# Shaping a minibinder for a Sphingomonas response regulatory domain

The target is a response regulatory domain-containing protein from Sphingomonas.

Target sequence: MCHVLVIEDDFLIADHIIQLIETAGATSFAQAGSQDEAIAEARLRPPAFIMSDVTLSAGTGPHAVRAIIAEQGAMPVIFVTGTPGACHPCHAPMVILEKPINERLLIDTFRRLAPH

Starting binder sequence: HLSPEERAKIERNKGRYERFKKMYKKLEGKDPSEASEEEIEEFIERLADRMKEMGMSDESIAKLLKNMLSQ

The two are predicted to dock like this:
């Protein structure tokens, strides 16, 4: 069982990500479109994995991830972004993947990082 | 009889349709129930074009559209 939090304010991009990681073995999902929503959703149902954009309409993905990890402990994170140079703070072991999404790369990366 | 995983998939598809309705209203200015079949078809064609521009494969596009519209 792998519950994934998807932090992305574009519904098409979020649904695309969800469709891909479902193929890769994720079993449940929550979607949040802002930093504050992501933190609230993680409290409601703690994720095992985070998929996040970097820039959001309200707040940022990296700050949401930092807050979630500070409260709940380390977990795998993949950032999916059109602005990889703006991913701060995004440090190892977090992985950055670029938009447009390379479907095989995203699936393979998720499988590599997913909890066993 | 439905497994927990099968129930979760059904709930996700319901959520996809609700998001489709919100997206249509945002972009077209009305609920899809107020639109003609021709208007919906034209919107879906534009959406598919955007999905191609996003880098989605034809298979991913077909699957996502099917799931969005199955409700």
């Amino acid at each position: 069982m792998c519950h994934v939090l998807v932090i992305e304010d574009d519904f098409l991009i979020a649904d695309h990500i969800i469709q891909l990681i479902e193929t890769a073995g994720a079993t449940s999902f929550a979607q949040a479109g802002s930093q504050d929503e992501a933190i609230a959703e993680a409290r409601l149902r703690p994720p095992a994995f985070i998929m996040s954009d970097v820039t959001l309409s309200a707040g940022t993905g990296p700050h949401a991830v930092r807050a979630i990890i500070a409260e709940q402990g380390a977990m795998p994170v993949i950032f999916v972004t059109g602005t990889p140079g703006a991913c701060h703070p995004c440090h190892a072991p977090m992985v950055i993947l670029e938009k447009p999404i390379n479907e095989r790369l995203l699936i393979d990366t998720f499988r590599r990082l997913a909890p066993h | 009889h439905l497994s927990p995983e099968e129930r979760a998939k059904i709930e996700r598809n319901k959520g996809r349709y609700e998001r489709f309705k919100k997206m249509y209203k945002k972009l077209e200015g009305k609920d899809p129930s107020e639109a003609s079949e021709e208007e919906i078809e034209e919107f879906i064609e534009r959406l598919a074009d955007r999905m191609k521009e996003m880098g989605m494969s034809d298979e991913s596009i077909a699957k996502l559209l099917k799931n969005m519209l199955s409700q």

All structures and all gains or losses in binding described here are computed, and none has been checked by experiment.

## Mutant 1

What happens when the binder's alanine 8, in helix 1, changes to arginine?

Result: Predicted affinity stays about level, so the starting sequence remains the working design. Ala8 only grazes the target's Thr27. The longer arginine rests against both Thr27 and Met1, without evident benefit.

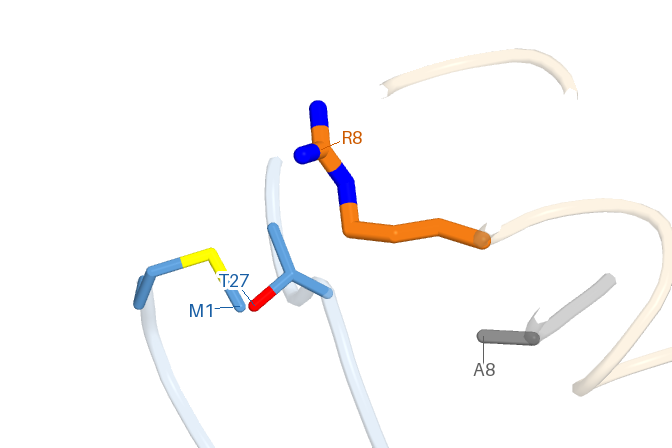
Alanine 8 to arginine, with the old side chain in gray, the new one in orange and the target's Met1 and Thr27 in blue. Here and below, any dashes link polar atoms that lie close in one sampled model; a bond that most other predictions lack is treated as absent in the text.

## Mutant 2

What does changing arginine 16 to lysine, also in helix 1, do?

Result: The change is computed to be neutral and is not kept. Either positive side chain forms a salt bridge with the target's Glu22. Elsewhere, binder Arg19 gains a hydrogen bond to target Gln31, while binder Met23 loses contact with target Leu12.

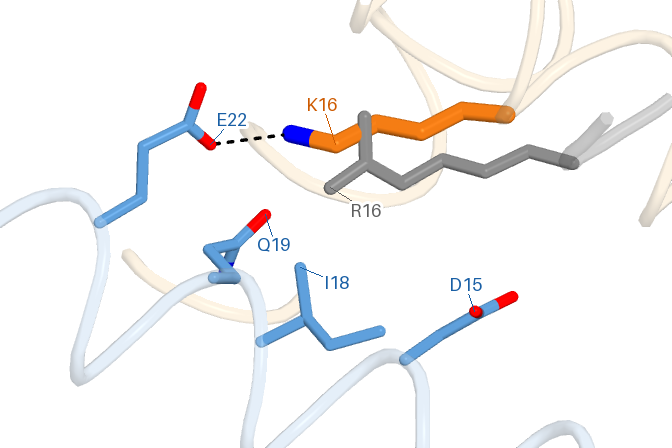
Arginine 16 to lysine, beside target Asp15, Ile18, Gln19 and Glu22.

## Mutant 3

How does the binder fare with leucine 47 to phenylalanine in helix 2 and serine 57 to arginine in the following loop?

Result: The pair is predicted to impair binding severely and is dropped. In the working design, Leu47 lies against target Leu12, and Ser57 hydrogen-bonds to target Glu103 through both backbone and side chain. The mutant cannot be placed reliably on the target. Either larger residue might crowd its site.

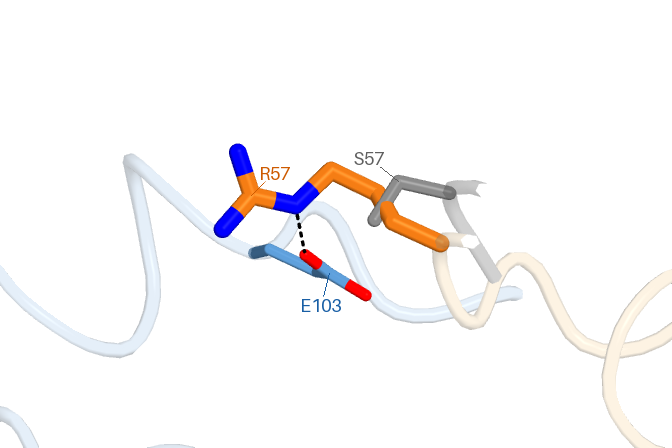
Serine 57 to arginine, with target Glu103.

## Mutant 4

What follows from changing arginine 50 to histidine in helix 2?

Result: This is expected neither to help nor to hurt, and Arg50 stays. Arginine pairs with the target's negative Asp10 and leans on its Leu12, whereas histidine merely brushes Leu12. That salt bridge appears dispensable here.

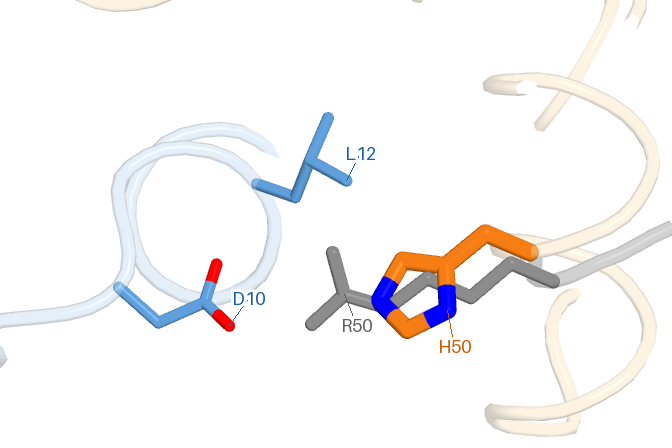
Arginine 50 to histidine, near target Asp10 and Leu12.

## Mutant 5

What if helix 1 takes two changes, arginine 12 to alanine and lysine 22 to tyrosine?

Result: Predicted binding hardly moves, and neither is kept. Alanine gives up Arg12's salt bridge to target Glu22, its hydrogen bond to the Thr27 backbone and its contact with Phe29. Tyrosine sits against target Phe11, as lysine does. Binder Met23 leaves target Leu12, but binder Arg19 gains hydrogen bonds to target Gln31 and the Phe11 backbone, perhaps offsetting the losses.

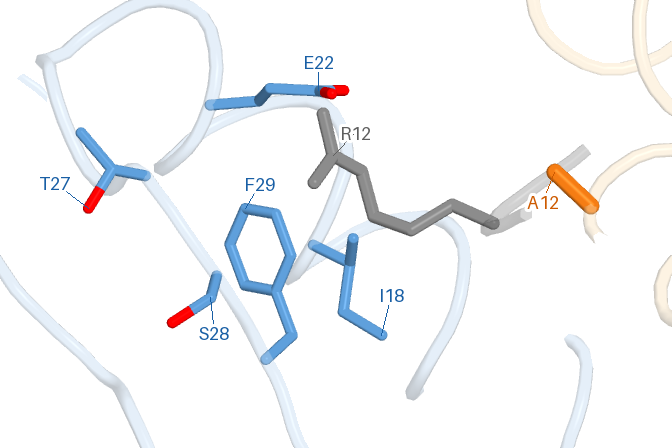
Arginine 12 to alanine, with target Ile18, Glu22, Thr27, Ser28 and Phe29.

## Mutant 6

What comes of arginine 12 to serine in helix 1, together with methionine 54 to tryptophan in helix 2?

Result: The mutant is expected to be a weaker binder and is set aside. Its position on the target is uncertain. Met54 normally nestles against the target's hydrophobic Leu12 and Ile13. Since mutant 5 tolerates losing Arg12, the bulky tryptophan is the likelier cause, though it is not tested alone.

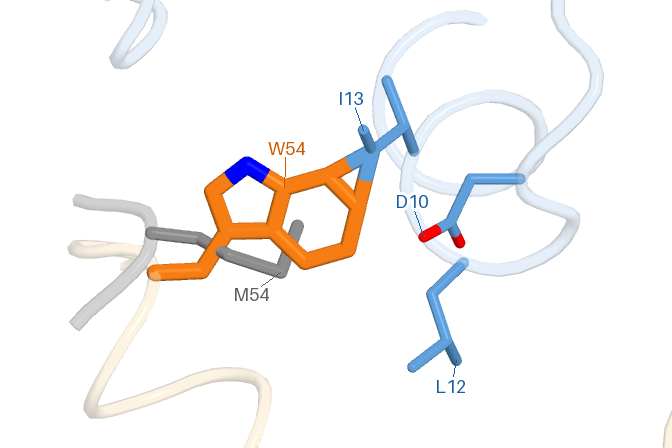
Methionine 54 to tryptophan, beside target Asp10, Leu12 and Ile13.

## Mutant 7

How does arginine 12 to lysine, alone in helix 1, compare?

Result: Computed affinity is essentially unchanged, so Arg12 remains. Lysine preserves the salt bridge to target Glu22 and the contact with Phe29. It lacks the hydrogen bond to the target's Thr27 backbone, which seems to matter little.

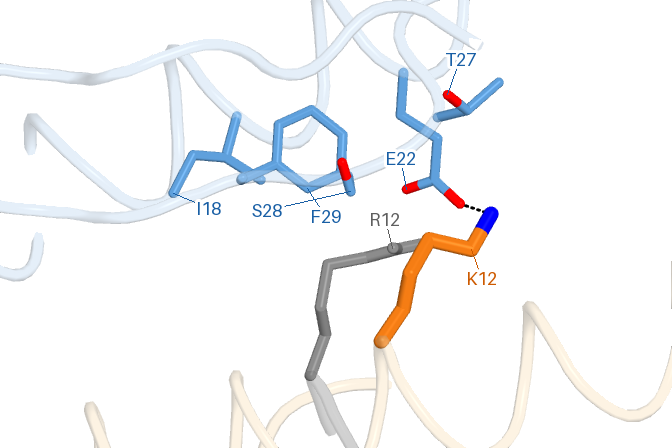
Arginine 12 to lysine, with target Ile18, Glu22, Thr27, Ser28 and Phe29.

## Mutant 8

What is the effect of leucine 47 to lysine in helix 2 plus leucine 64 to valine in helix 3?

Result: Predicted affinity decreases, and both leucines stay. Leu47 meets target Leu12, while Leu64 lies against target Asp15 and Gln19, with a backbone hydrogen bond to the latter. No trustworthy model of the mutant complex emerges. A charge beside a hydrophobic residue could be costly, as could valine's shorter reach.

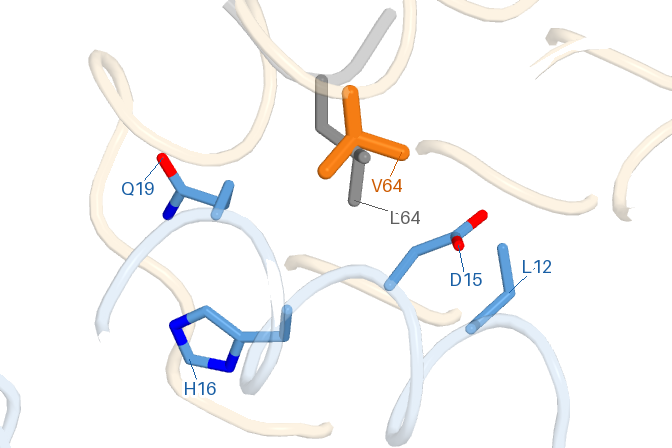
Leucine 64 to valine, near target Leu12, Asp15, His16 and Gln19.

## Mutant 9

What happens when alanine 8 to histidine in helix 1 accompanies arginine 50 to histidine in helix 2?

Result: The combination is computed to make little difference and is not adopted. His8 finds no lasting partner on the target, and His50 again lacks the salt bridge to target Asp10, only skimming Leu12. Binder Leu64 picks up a contact with target His16.

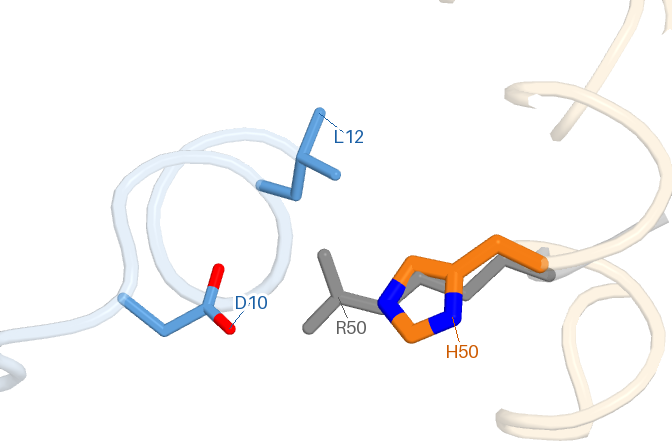
Arginine 50 to histidine, beside target Asp10 and Leu12.

## Mutant 10

How does the loop between helices 2 and 3 respond to glycine 55 to phenylalanine and serine 57 to histidine?

Result: These changes are computed to be strongly unfavorable and are discarded. Gly55 lightly touches target Pro100, Ile101 and Glu103, and Ser57 hydrogen-bonds to Glu103. The mutant's contacts are too uncertain to interpret. As in mutant 3, losing the small serine may matter, but the added phenylalanine could also be responsible.

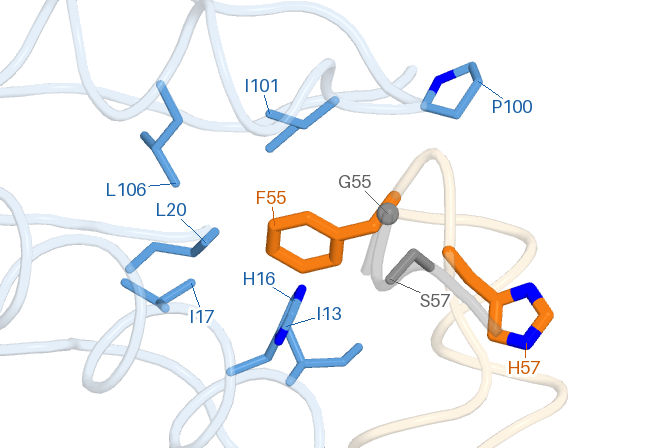
Glycine 55 to phenylalanine and serine 57 to histidine, with the old binder overlaid on the new pose, near target Ile13, His16, Ile17, Leu20, Pro100, Ile101 and Leu106.

## Mutant 11

What does glycine 55 to glutamate do in that same loop?

Result: It is predicted to improve binding, and this mutant becomes the working design. Where glycine offers only glancing contacts, glutamate settles against target Pro100. It forms no salt bridge with the target, so the gain may come from its side-chain carbons meeting the proline ring.

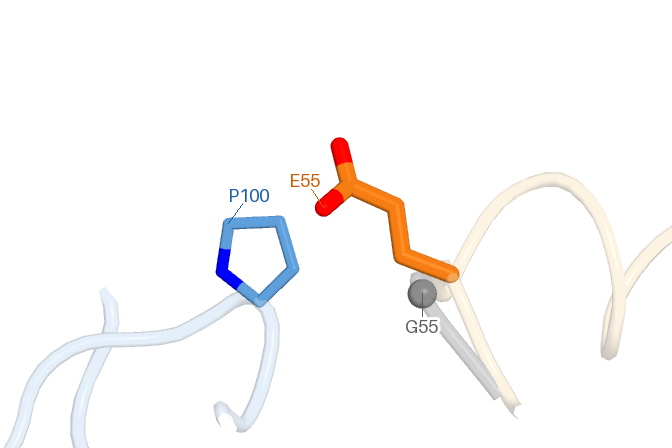
Glycine 55 to glutamate, with target Pro100.

## Mutant 12

What about arginine 50 to alanine in helix 2 with serine 60 to methionine in helix 3?

Result: Predicted affinity decreases sharply, and neither is kept. No dependable bound arrangement is found. Ser60 normally makes a backbone hydrogen bond to target Gln19 and a side-chain one to Glu103, and methionine has no hydroxyl for the latter. Histidine's tolerance at position 50 points toward Ser60 as the sensitive site, although alanine might remove more of the contact with target Leu12.

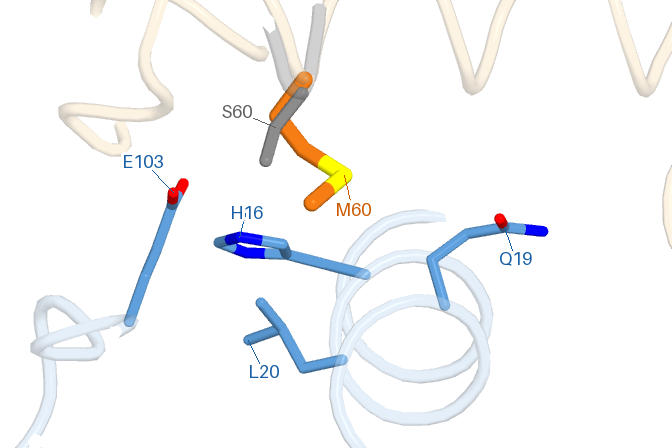
Serine 60 to methionine, near target His16, Gln19, Leu20 and Glu103.

## Mutant 13

With Glu55 in place, how does alanine 8 to arginine in helix 1 fare?

Result: The mutant is expected to bind about equally well, so Ala8 stays. Alanine grazes target Thr27, and this time arginine holds no stable contact. Position 8 looks peripheral.

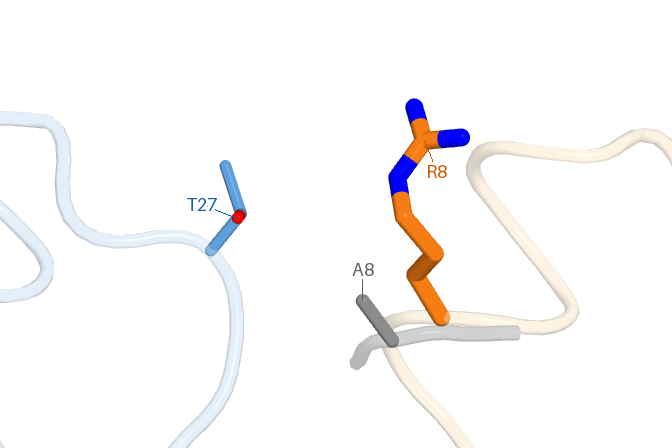
Alanine 8 to arginine, beside target Thr27.

## Mutant 14

What follows from glutamate 55 to glycine in the loop and leucine 64 to valine in helix 3?

Result: The pair is expected to hurt binding and is rejected. Glycine loses target Pro100, while valine keeps target Asp15 but lets go of Gln19. Undoing mutant 11 could explain the decline, leaving valine's share unclear.

Other contacts shift too. Binder Arg12 loses packing against target Glu22, and binder Arg19 trades packing against target Phe11 and Asp15 for a hydrogen bond to Gln31. Binder Leu47 gains contact with target Leu12, and binder Ser60 adds a hydrogen bond to target Gln19.

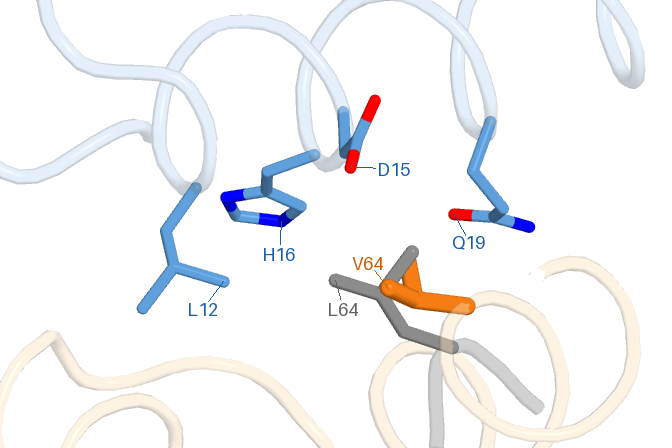
Leucine 64 to valine, with target Leu12, Asp15, His16 and Gln19.

## Mutant 15

What if lysine 22 to isoleucine in helix 1 is paired with leucine 47 to tryptophan in helix 2?

Result: This is expected to be a much weaker binder, and the working design stands. Lys22 rests on target Phe11, and Leu47 now only brushes target Leu12. With the mutant's placement unresolved, contacts cannot explain the drop. Mutant 3 also puts a ring at position 47, suggesting limited room there.

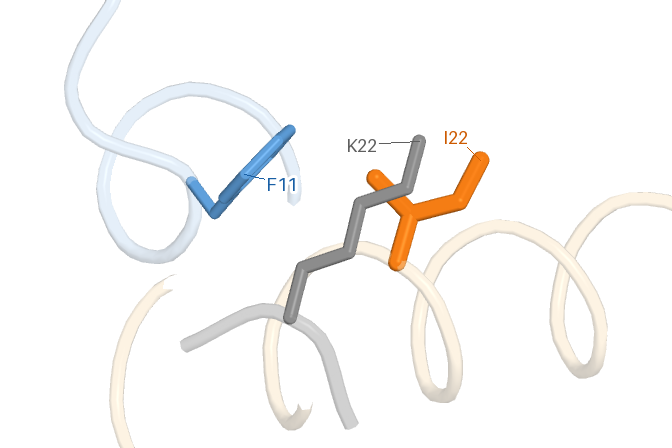
Lysine 22 to isoleucine, beside target Phe11.

## Mutant 16

How do lysine 22 to aspartate in helix 1 and leucine 64 to proline in helix 3 affect the design?

Result: Together they are predicted to impair binding greatly and are dropped. The complex cannot be modelled with confidence. Aspartate lacks the long carbon stretch that lysine lays against target Phe11, and proline may distort the helix where Leu64 meets target Asp15 and Gln19. Either could contribute.

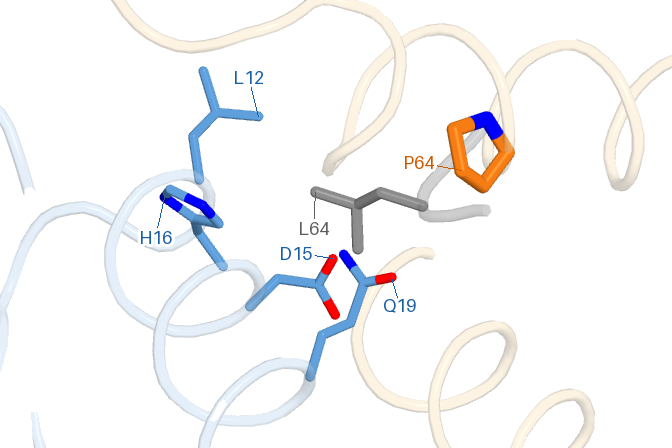
Leucine 64 to proline, near target Leu12, Asp15, His16 and Gln19.

## Mutant 17

What is the effect of arginine 19 to valine in helix 1?

Result: The change is computed to be unfavorable, so Arg19 stays. Arginine stretches across target Phe11, Asp15 and Gln31 and forms a salt bridge with Asp15. Short, uncharged valine scarcely reaches Phe11 and Asp15. New contacts from binder Met56 to target Leu12 and binder Leu64 to target His16 apparently do not compensate.

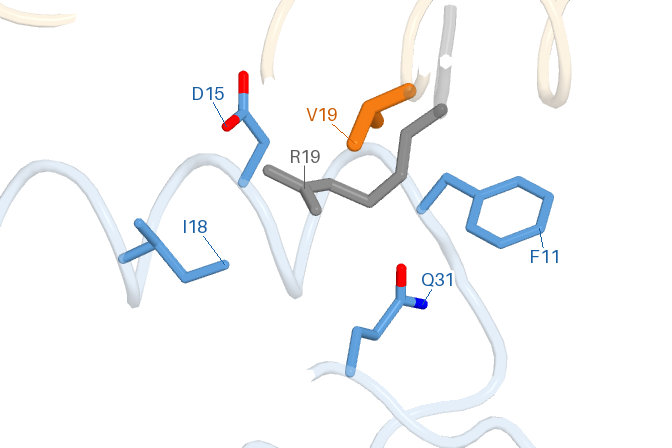
Arginine 19 to valine, with target Phe11, Asp15, Ile18 and Gln31.

## Mutant 18

What comes of asparagine 13 to arginine in helix 1 and isoleucine 61 to arginine in helix 3?

Result: Predicted affinity increases greatly, and both changes enter the working design. Neither position has a persistent target contact before or after, so contacts do not explain the gain. An effect on the binder's fold or overall charge is possible, and neither arginine can be credited alone.

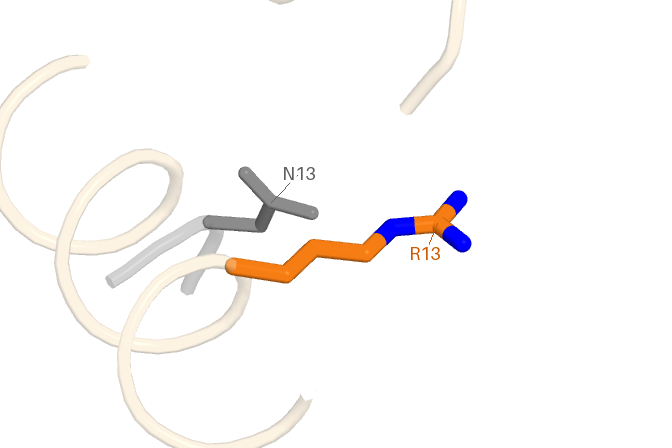
Asparagine 13 to arginine, with no target residue near enough to draw.

## Mutant 19

What happens with leucine 27 to aspartate in helix 1 and methionine 54 to tyrosine in helix 2?

Result: The pair is expected to help binding, and both are kept. Binder position 27 has no regular target contact with either residue. Tyr54 retains methionine's contacts with target Leu12 and Ile13 while adding packing and a hydrogen bond to Asp10. A ring with a polar tip plausibly suits this hydrophobic patch and its acidic edge, though Asp27 may contribute indirectly.

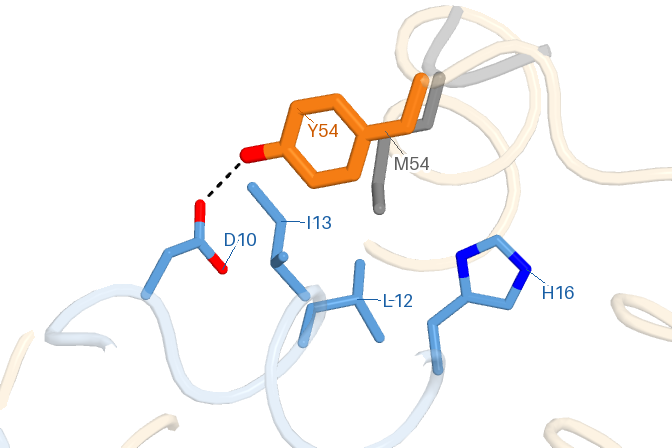
Methionine 54 to tyrosine, beside target Asp10, Leu12, Ile13 and His16.

## The best design and what the target favors

Mutant 19 is the best design overall, with a confidently modelled interface and far stronger predicted binding than the start. It carries asparagine 13 to arginine, leucine 27 to aspartate, methionine 54 to tyrosine, glycine 55 to glutamate and isoleucine 61 to arginine.

Final binder sequence: HLSPEERAKIERRKGRYERFKKMYKKDEGKDPSEASEEEIEEFIERLADRMKEYEMSDESRAKLLKNMLSQ

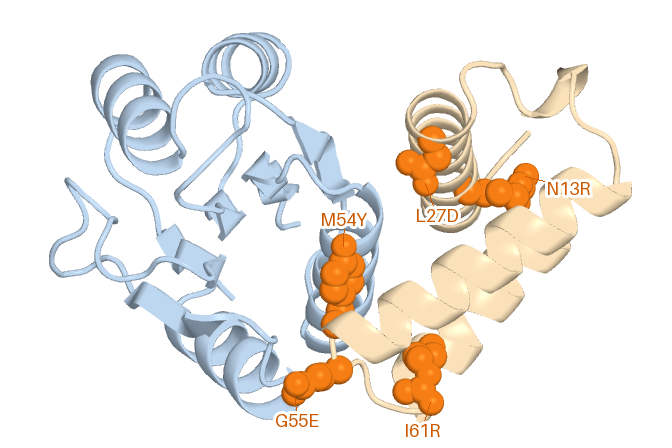
The whole final complex, with the target in pale blue, the binder in pale orange and the side chains that differ from the start as orange spheres.

The predictions favor covering the target's hydrophobic Phe11, Leu12 and Ile13 while engaging the acids beside them. The binder's Lys22, Met23, Arg50 and Met51 supply part of that cover. Its long, positive Arg19 also pairs with target Asp15, and its Tyr54, favored together with Asp27, hydrogen-bonds to target Asp10.

Around the binder's loop, the predictions favor glutamate over glycine at position 55, against target Pro100, and keeping the small, polar Ser57 and Ser60 for target Glu103. Binder Met56, Lys63 and Leu64 cover target His16 and Gln19. The binder's Arg13 and Arg61 are favored as a pair despite lacking steady target contacts, while positions 8, 12, 16 and 50 accept some substitutions without predicted gain.

The clearest change to avoid is shortening binder Arg19 to valine. With less certainty, because the evidence comes from paired changes, the predictions also discourage bulky replacements for Ser57 or Ser60, rings or lysine at position 47, tryptophan at 54, and valine or proline at 64.